# Fitting an antibody to an LTD domain-containing protein

The target is an LTD domain-containing protein from Armatimonadota.

Target sequence: MIRIVGVQRHESPQKEFILLQNQGSLRINLKGHVIASESAIANSDLSFAAHAFPDEALIPPGMYVLLSTGSGESRWTKTKEGALLYYAYMNRETPVWFHTNGAVHVLSLQHTYADRGPALLLR

Starting antibody Fv, numbered sequentially along each chain: VH: QVQLQQSGPRLVRPSQTLSLTCAISGDSISTRLIRWSWIRQSPSRGLEWLGRTFYFNGWNNDYAVSVKSRITVNPDTSRNQFTLQLNSVTPEDTALYYCARSSLVGRPHAFAYWGQGTLVTVSS VL: QSALTQPASVSGSPGQSITISCTGTSSDIGGGYYVTWYQQHPDKAPKVLLYYDNKRLSGVSSRFSGSKSGNTASLTISGLQAEDQADYHCSSPGVLTPFVFGGGTKLTVL

A model of the two together, with the target as the first chain:
């Protein structure tokens, strides 16, 4: 599973980030995960203090994701110790986590119901 | 391989500034996802995290609320070291001061490398 | 942000098991944050015993184990030995401050 292992709040979005790790035994697609503040969950409003990953990035077991609040291009890099680190960006002009004092959550797809297209009806 | 060597005065008068230095070998102070902290220890309060510095799109600091108005932690990239400055000290600031290194990768929130400690006495 | 609460002292006889508690709030341990445990002998810096609540650092005896439930983490030392006599500290990140320690527990081996 993808877990939060660090939160750096800052008034500058370029200096604010959340660090995640795949703590499972299988590669995990980052797409389908959402990071949300406690207030976003409590108020049923994911429009600001939340981020849904659009990234088709397969995160190997034990490897990391750094979600920057600021602007940039998503890319793979390595830590000093050689661990894979995926940079992702929220592309916000203001901080997102700085004003939150509650928990930050990882939400993930548990179940997907796929509906059949019209072509399947001909069978 | 990573070693932290502390230096600085051991006696400071009340109302003055406590200043300590931590020299780093075996690592760079600007290594990504590495945090450089000051921690103090006293019989009455135990271990107390004071603050840190680290590099992420420029230098960043985090400080404990209890000392935030008085503390500064500064990196010095040219000497590969970082300093603690604690202003307006009182006898309650008497403690054994440590610098410490932690990494957000591997063992996050664990301080695996510590300086040798500096006992600072605040007394007139 | 308050320090995590640990008992000031705990004692046990060689061969016994002892448990040291570390209690926080929903703003730290209870918020799902990982607990780290340190052992500190006199005149030495603390050294890591456990991280990620219950993961032993390489070279740490399997006599040391950790658990966590709600706002409370626990360090258990089984088969108590004389060299286990030391101070023990817990720590956790928190919402209000990036890091908080417990008050420390002095373990005496009788």
């Amino acid at each position: 599973m993808i877990r939060i292992v660090g939160v750096q709040r800052h008034e500058s979005p370029q200096k604010e980030f959340i660090l995640l790790q795949n703590q499972g035994s299988l590669r995990i697609n980052l797409k389908g995960h959402v990071i949300a503040s406690e207030s976003a969950i409590a108020n049923s409003d994911l429009s600001f203090a939340a981020h849904a990953f659009p990234d088709e990035a397969l995160i190997p077991p034990g490897m990391y994701v750094l979600l920057s609040t600021g602007s940039g291009e998503s890319r793979w890099t390595k830590t000093k110790e050689g661990a894979l680190l995926y940079y992702a960006y929220m592309n916000r002009e203001t901080p997102v986590w700085f004003h939150t004092n509650g928990a930050v959550h990882v939400l993930s797809l548990q179940h997907t119901y796929a509906d059949r297209g019209p072509a399947l009806l001909l069978r | 391989q990573v070693q932290l060597q502390q230096s600085g005065p051991r006696l400071v008068r009340p109302s003055q500034t406590l200043s300590l230095t931590c020299a780093i070998s075996g690592d760079s102070i600007s290594t990504r996802l590495i945090r450089w902290s000051w921690i103090r220890q006293s019989p009455s309060r135990g271990l107390e995290w004071l603050g840190r510095t680290f590099y992420f799109n420029g230098w960043n600091n985090d400080y404990a609320v209890s000392v935030k108005s008085r503390i500064t932690v500064n990196p010095d990239t040219s000497r590969n070291q970082f300093t603690l400055q604690l202003n307006s000290v009182t006898p309650e600031d008497t403690a054994l001061y440590y610098c410490a290194r932690s990494s957000l990768v591997g063992r996050p929130h664990a301080f695996a490398y510590w300086g040798q400690g500096t006992l600072v006495t605040v007394s007139s | 942000q308050s320090a995590l609460t640990q008992p000031a002292s705990v004692s046990g006889s060689p061969g016994q098991s002892i448990t040291i508690s570390c209690t926080g709030t929903s703003s730290d341990i209870g918020g799902g944050y990982y607990v780290t445990w340190y052992q500190q002998h006199p005149d030495k810096a603390p050294k890591v015993l456990l991280y990620y609540d219950n993961k032993r650092l390489s070279g740490v005896s399997s006599r040391f184990s950790g658990s966590k439930s709600g706002n409370t983490a626990s360090l258990t030392i089984s088969g108590l030995q004389a060299e286990d006599q030391a101070d023990y500290h817990c720590s956790s990140p928190g919402v209000l401050t990036p890091f908080v320690f417990g008050g420390g527990t002095k373990l005496t081996v009788l």

All structures and binding effects here are computed rather than measured, so they may be mistaken.

## The target strands around V5, Q8 and Y64

Problem: Assume heavy-chain S30→T and R35→Y are introduced into the starting design, our first reference. Is binding predicted to drop?

Solution: No, it is predicted to rise. Both positions lie in CDR-H1. Heavy-chain R35 only grazes target Q8 and F17, whereas tyrosine hydrogen-bonds to Q8, whose amide suits a hydroxyl partner. Position 30 makes no lasting contact either way, and light-chain V95 loses touch with target G102. The new bond is a plausible cause, though neither substitution is tested alone. This mutant becomes the reference.

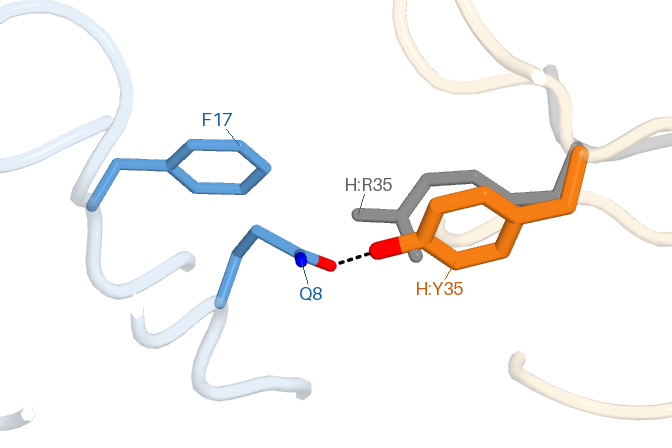
Heavy-chain R35→Y beside target Q8 and F17, with the old side chain gray, the new one orange and target residues blue. Dashes in these pictures mark polar contacts in a single prediction; the text goes by what most predictions agree on, which may be fewer bonds.

Problem: Is it true, as a colleague thinks, that the heavy-chain H109→F mutant binds more poorly than the reference?

Solution: Yes, predicted binding is far weaker. In CDR-H3, H109 hydrogen-bonds to the backbone of target V5. Phenylalanine rests against V5 but has no polar side-chain atom to keep that bond, which probably matters. Heavy-chain L33 also loses target L19, and light-chain V95 loses target N101. A new salt bridge from heavy-chain R101 to target E81 does not compensate, so H109 stays.

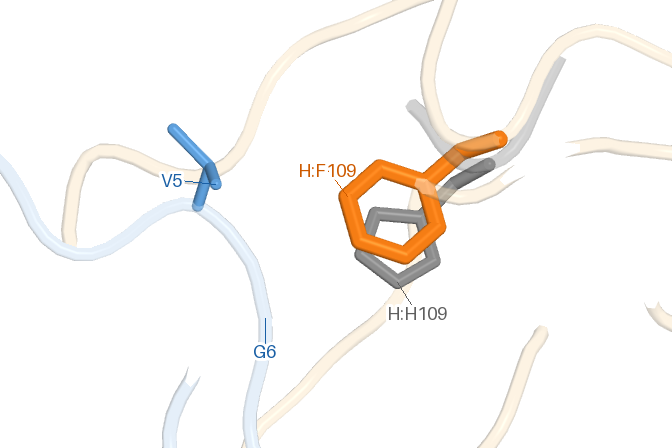
Heavy-chain H109→F with target V5 and G6.

Problem: Explain briefly how heavy-chain V105→K changes binding.

Solution: It sharply erodes predicted binding. This CDR-H3 valine sits against target Y64, and a long, charged lysine may be ill suited to covering that ring. The mutant cannot be placed reliably on the target, so its contacts are unknown. Valine is kept.

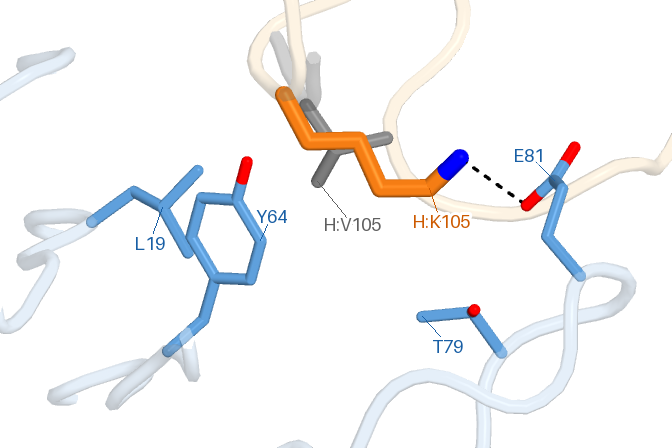
Heavy-chain V105→K with target L19, Y64, T79 and E81.

Problem: Say we introduce light-chain Y34→W. What happens to binding?

Solution: It is expected to stay about the same. The CDR-L1 tyrosine hydrogen-bonds to the backbone of target I4 and leans on V5. Tryptophan gives up the bond but spreads across target R3, I4 and V5, so broader packing may offset the loss. The reference keeps tyrosine.

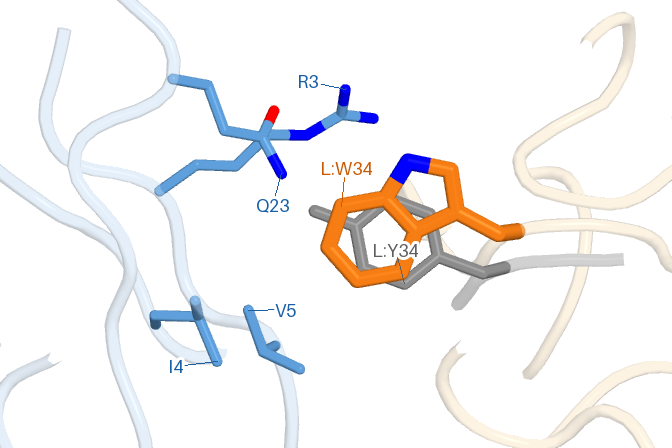
Light-chain Y34→W with target R3, I4, V5 and Q23.

## CDR-H2 and the surface around target F17

Problem: Classify heavy-chain F56→Y as affinity-enhancing, affinity-reducing or neutral.

Solution: It is predicted to be affinity-reducing. Both rings lie against target K15, F17 and L66, so the contacts do not explain the drop. Possibly the added hydroxyl is costly to bury on this largely nonpolar patch. Phenylalanine stays.

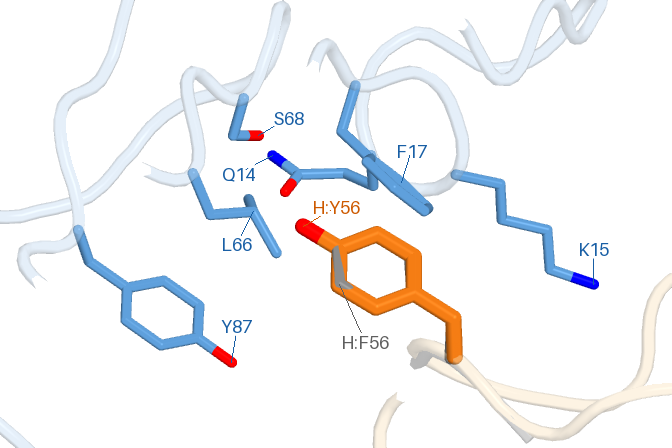
Heavy-chain F56→Y with target Q14, K15, F17, L66, S68 and Y87.

Problem: Assume heavy-chain F56→I is introduced instead. Is binding predicted to drop?

Solution: Yes, it is predicted to drop steeply. No trustworthy bound structure emerges, but one inference is that short, branched isoleucine cannot span target K15, F17 and L66 as the flat ring does. The reference is unchanged.

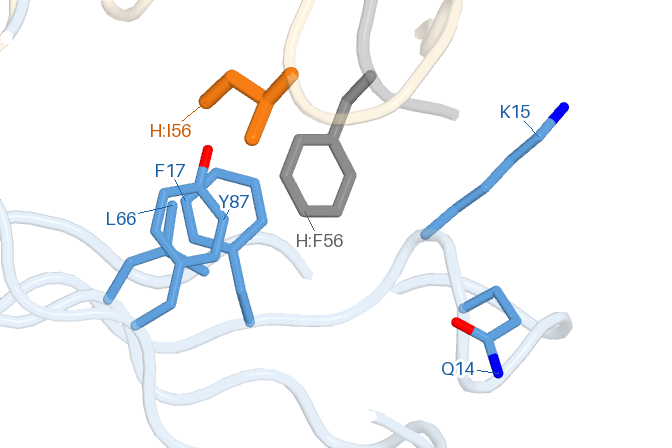
Heavy-chain F56→I with target Q14, K15, F17, L66 and Y87.

Problem: A colleague thinks the heavy-chain F54→L mutant binds more poorly than the reference. Do you agree?

Solution: No, it is predicted to bind more strongly. Phenylalanine lies against the polar target Q8, while leucine meets target F17, a more natural hydrophobic partner. Heavy-chain R52 loses its hydrogen bond to Q8, but heavy-chain Y35 and N60 now pack against that glutamine, and heavy-chain F56 reaches target Y87. The smaller side chain seems to let its neighbours settle closer. This mutant becomes the reference.

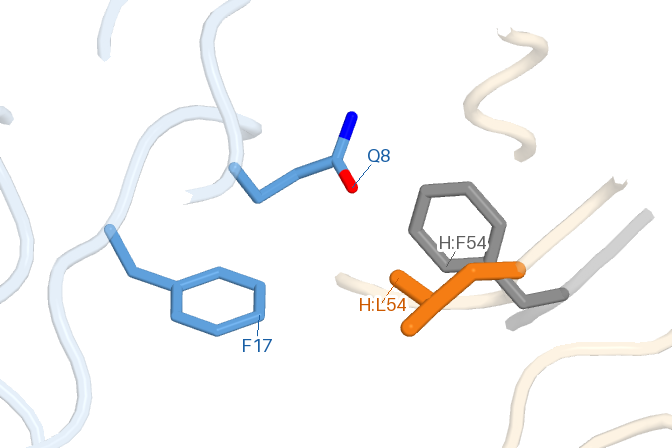
Heavy-chain F54→L with target Q8 and F17.

Problem: How do heavy-chain L33→I and L54→F together change binding?

Solution: They greatly weaken it in the prediction. In CDR-H1, L33 covers target F17 and L19, whereas isoleucine, branching nearer the backbone, only brushes target L66, T79 and L85. Heavy-chain F54 returns from target F17 to Q8, and heavy-chain R52 regains its bond there. Heavy-chain Y35 and N60 lose their packing against Q8, and N60 also leaves target H10. Undoing the previous gain probably costs something, but the share due to isoleucine is not isolated. Both leucines are retained.

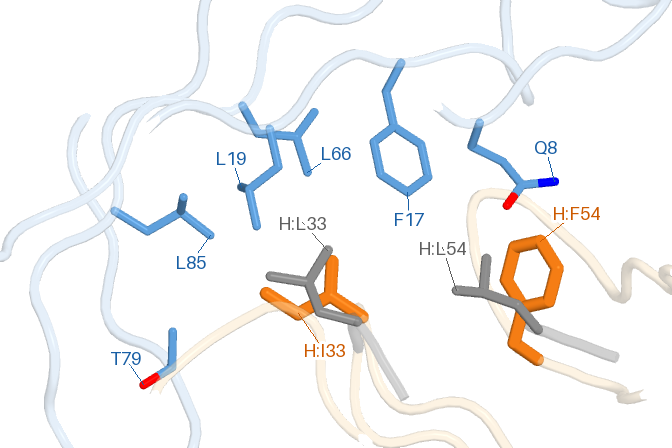
Heavy-chain L33→I and L54→F with target Q8, F17, L19, L66, T79 and L85.

## CDR-H3 and CDR-H2 across the target strands

Problem: What happens to binding if we introduce heavy-chain L104→H?

Solution: Predicted binding decreases greatly. This CDR-H3 leucine rests on target F17 and L19. Histidine keeps both partners and adds target G6, while heavy-chain L54 gains contact with target Q8 and heavy-chain N60 loses it. Since the local packing survives, the likelier trouble is burying a polar ring against hydrophobic side chains. Leucine stays.

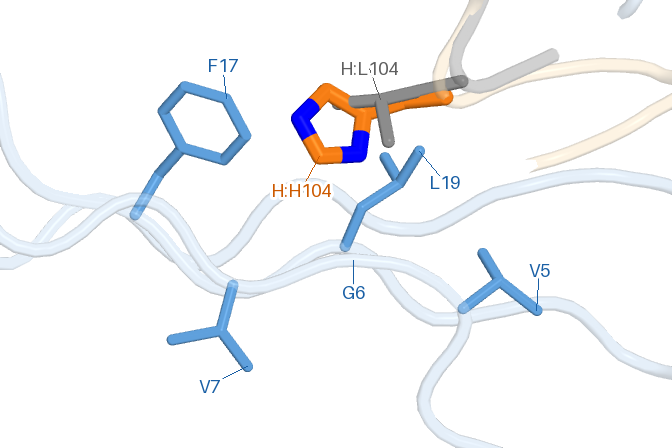
Heavy-chain L104→H with target V5, G6, V7, F17 and L19.

Problem: Is the mutant with heavy-chain F56→L and N60→E affinity-enhancing, affinity-reducing or neutral?

Solution: It is computed to be strongly affinity-reducing. In the reference CDR-H2, F56 contacts target K15, F17, L66 and Y87, and N60 contacts target Q8, H10 and K15. The mutant's position on the target is uncertain, and the lost ring, the added charge or both could be responsible. Neither substitution is kept.

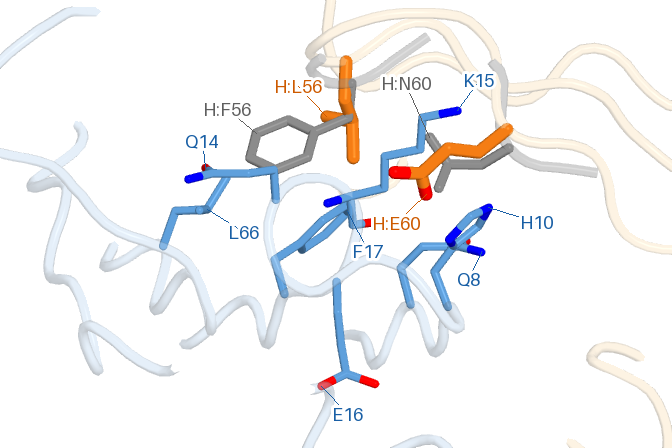
Heavy-chain F56→L and N60→E, laid onto the earlier design's pose, with target Q8, H10, K15, F17 and L66.

Problem: Suppose heavy-chain V105→L is introduced. Is binding predicted to fall?

Solution: No, it is predicted to stay roughly level. Leucine touches target Y64 and T79 as valine does, although heavy-chain T31 loses target K80 and heavy-chain F56 loses target Y87. Taken with the lysine mutant, this suggests that the site accepts a little more bulk if it is nonpolar. Valine remains in the reference.

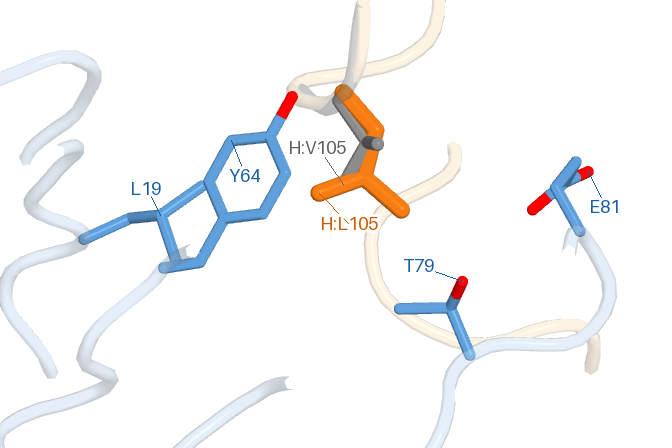
Heavy-chain V105→L with target L19, Y64, T79 and E81.

Problem: A colleague expects heavy-chain N60→W with G106→V to bind more poorly than the reference. What is your opinion?

Solution: The prediction agrees, by a wide margin. Heavy-chain N60 fits against target Q8, H10 and K15, and the backbone of heavy-chain G106 hydrogen-bonds to target Y64. Tryptophan might crowd the first site, and valine might distort CDR-H3 at the second. With no dependable model of the bound mutant, both ideas are guesses. The reference stands.

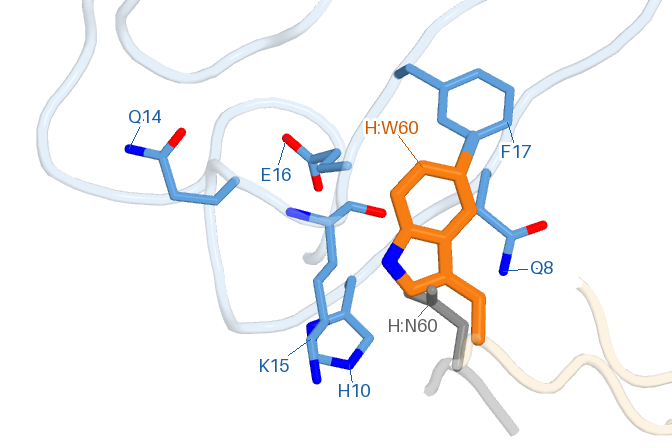
Heavy-chain N60→W with target Q8, H10, Q14, K15, E16 and F17.

## Around target K80, E81 and Y87

Problem: Explain briefly how heavy-chain R32→L with light-chain Y33→N changes binding.

Solution: The pair boosts predicted binding. In CDR-H1, R32 hydrogen-bonds to target Y87 and the backbone of target K78, while leucine merely skims target L85 and Y87. Light-chain position 33, in CDR-L1, has no persistent contact before or after. Heavy-chain F56 picks up target Q14, but the contacts do not readily explain the gain, and neither substitution can be credited alone. This mutant becomes the reference.

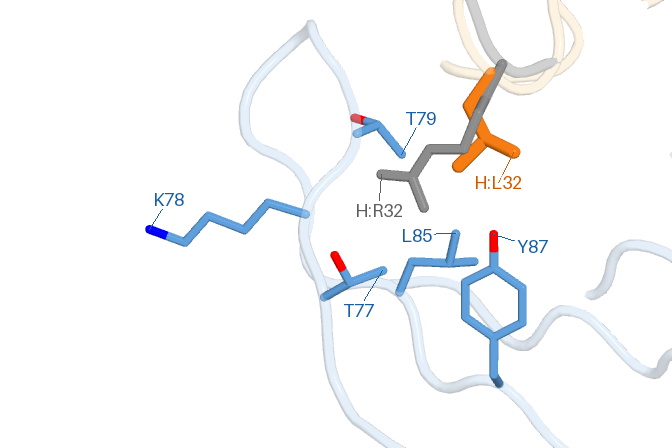
Heavy-chain R32→L with target T77, K78, T79, L85 and Y87.

Problem: Say we introduce heavy-chain S103→N. What happens to binding?

Solution: Predicted binding hardly moves. The CDR-H3 serine scarcely reaches target E81, and the longer asparagine hydrogen-bonds to it. That bond may only repay the cost of displacing water from a charged loop residue. Serine is kept.

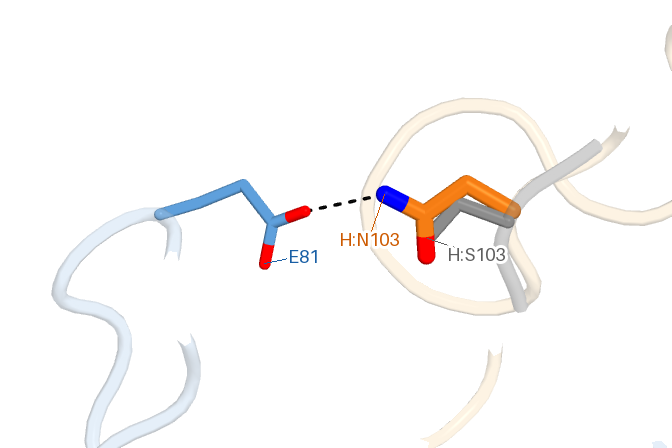
Heavy-chain S103→N with target E81.

Problem: Classify heavy-chain T31→S with F56→L as affinity-enhancing, affinity-reducing or neutral.

Solution: The pair is predicted to reduce affinity. In CDR-H1, T31 leans on target K80, which serine, lacking the methyl group, hardly meets. Heavy-chain L56 keeps target F17 and L66 but gives up Q14, K15 and Y87, and light-chain V95 loses target N101. Reduced coverage fits the other results at position 56, though either substitution could contribute. Neither is carried forward.

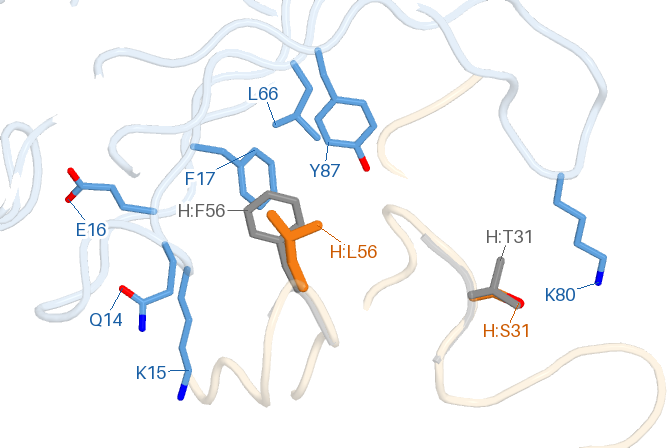
Heavy-chain F56→L and T31→S with target Q14, K15, F17, L66, K80 and Y87.

## The whole interface

The best design carries heavy-chain S30→T, R32→L, R35→Y and F54→L, plus light-chain Y33→N. It is predicted to bind far better than the start, and its interface is modelled with confidence.

Final sequence: VH: QVQLQQSGPRLVRPSQTLSLTCAISGDSITTLLIYWSWIRQSPSRGLEWLGRTLYFNGWNNDYAVSVKSRITVNPDTSRNQFTLQLNSVTPEDTALYYCARSSLVGRPHAFAYWGQGTLVTVSS VL: QSALTQPASVSGSPGQSITISCTGTSSDIGGGNYVTWYQQHPDKAPKVLLYYDNKRLSGVSSRFSGSKSGNTASLTISGLQAEDQADYHCSSPGVLTPFVFGGGTKLTVL

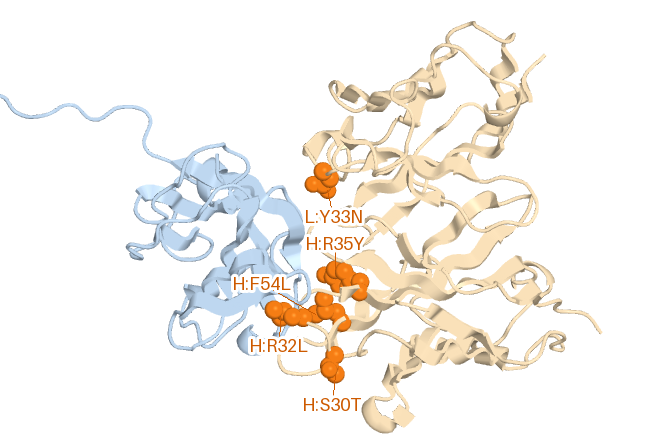
The final complex, with the target pale blue, the binder pale orange and side chains that differ from the start as orange spheres.

The predictions favor nonpolar cover for target F17, L19 and L66: leucines at heavy-chain 33, 54 and 104, and phenylalanine at heavy-chain 56. Beside target Y64, heavy-chain 105 does about equally well with valine or leucine.

Around this core, they favor heavy-chain H109 bonding to the backbone of target V5 and, on evidence from a paired substitution, heavy-chain Y35 bonding to target Q8. Light-chain 34 accepts tyrosine or tryptophan. The modelled salt bridge from heavy-chain D27 to target K80 persists, but its worth is untested.

In the heavy chain, the predictions argue against histidine at 104, lysine at 105, phenylalanine at 54 or 109, and tyrosine or isoleucine at 56. Replacing heavy-chain T31, L33, N60 or G106, or putting leucine at 56, is suspect on the evidence of double mutants only. An extra hydrogen bond, such as the one to target E81, need not improve predicted binding.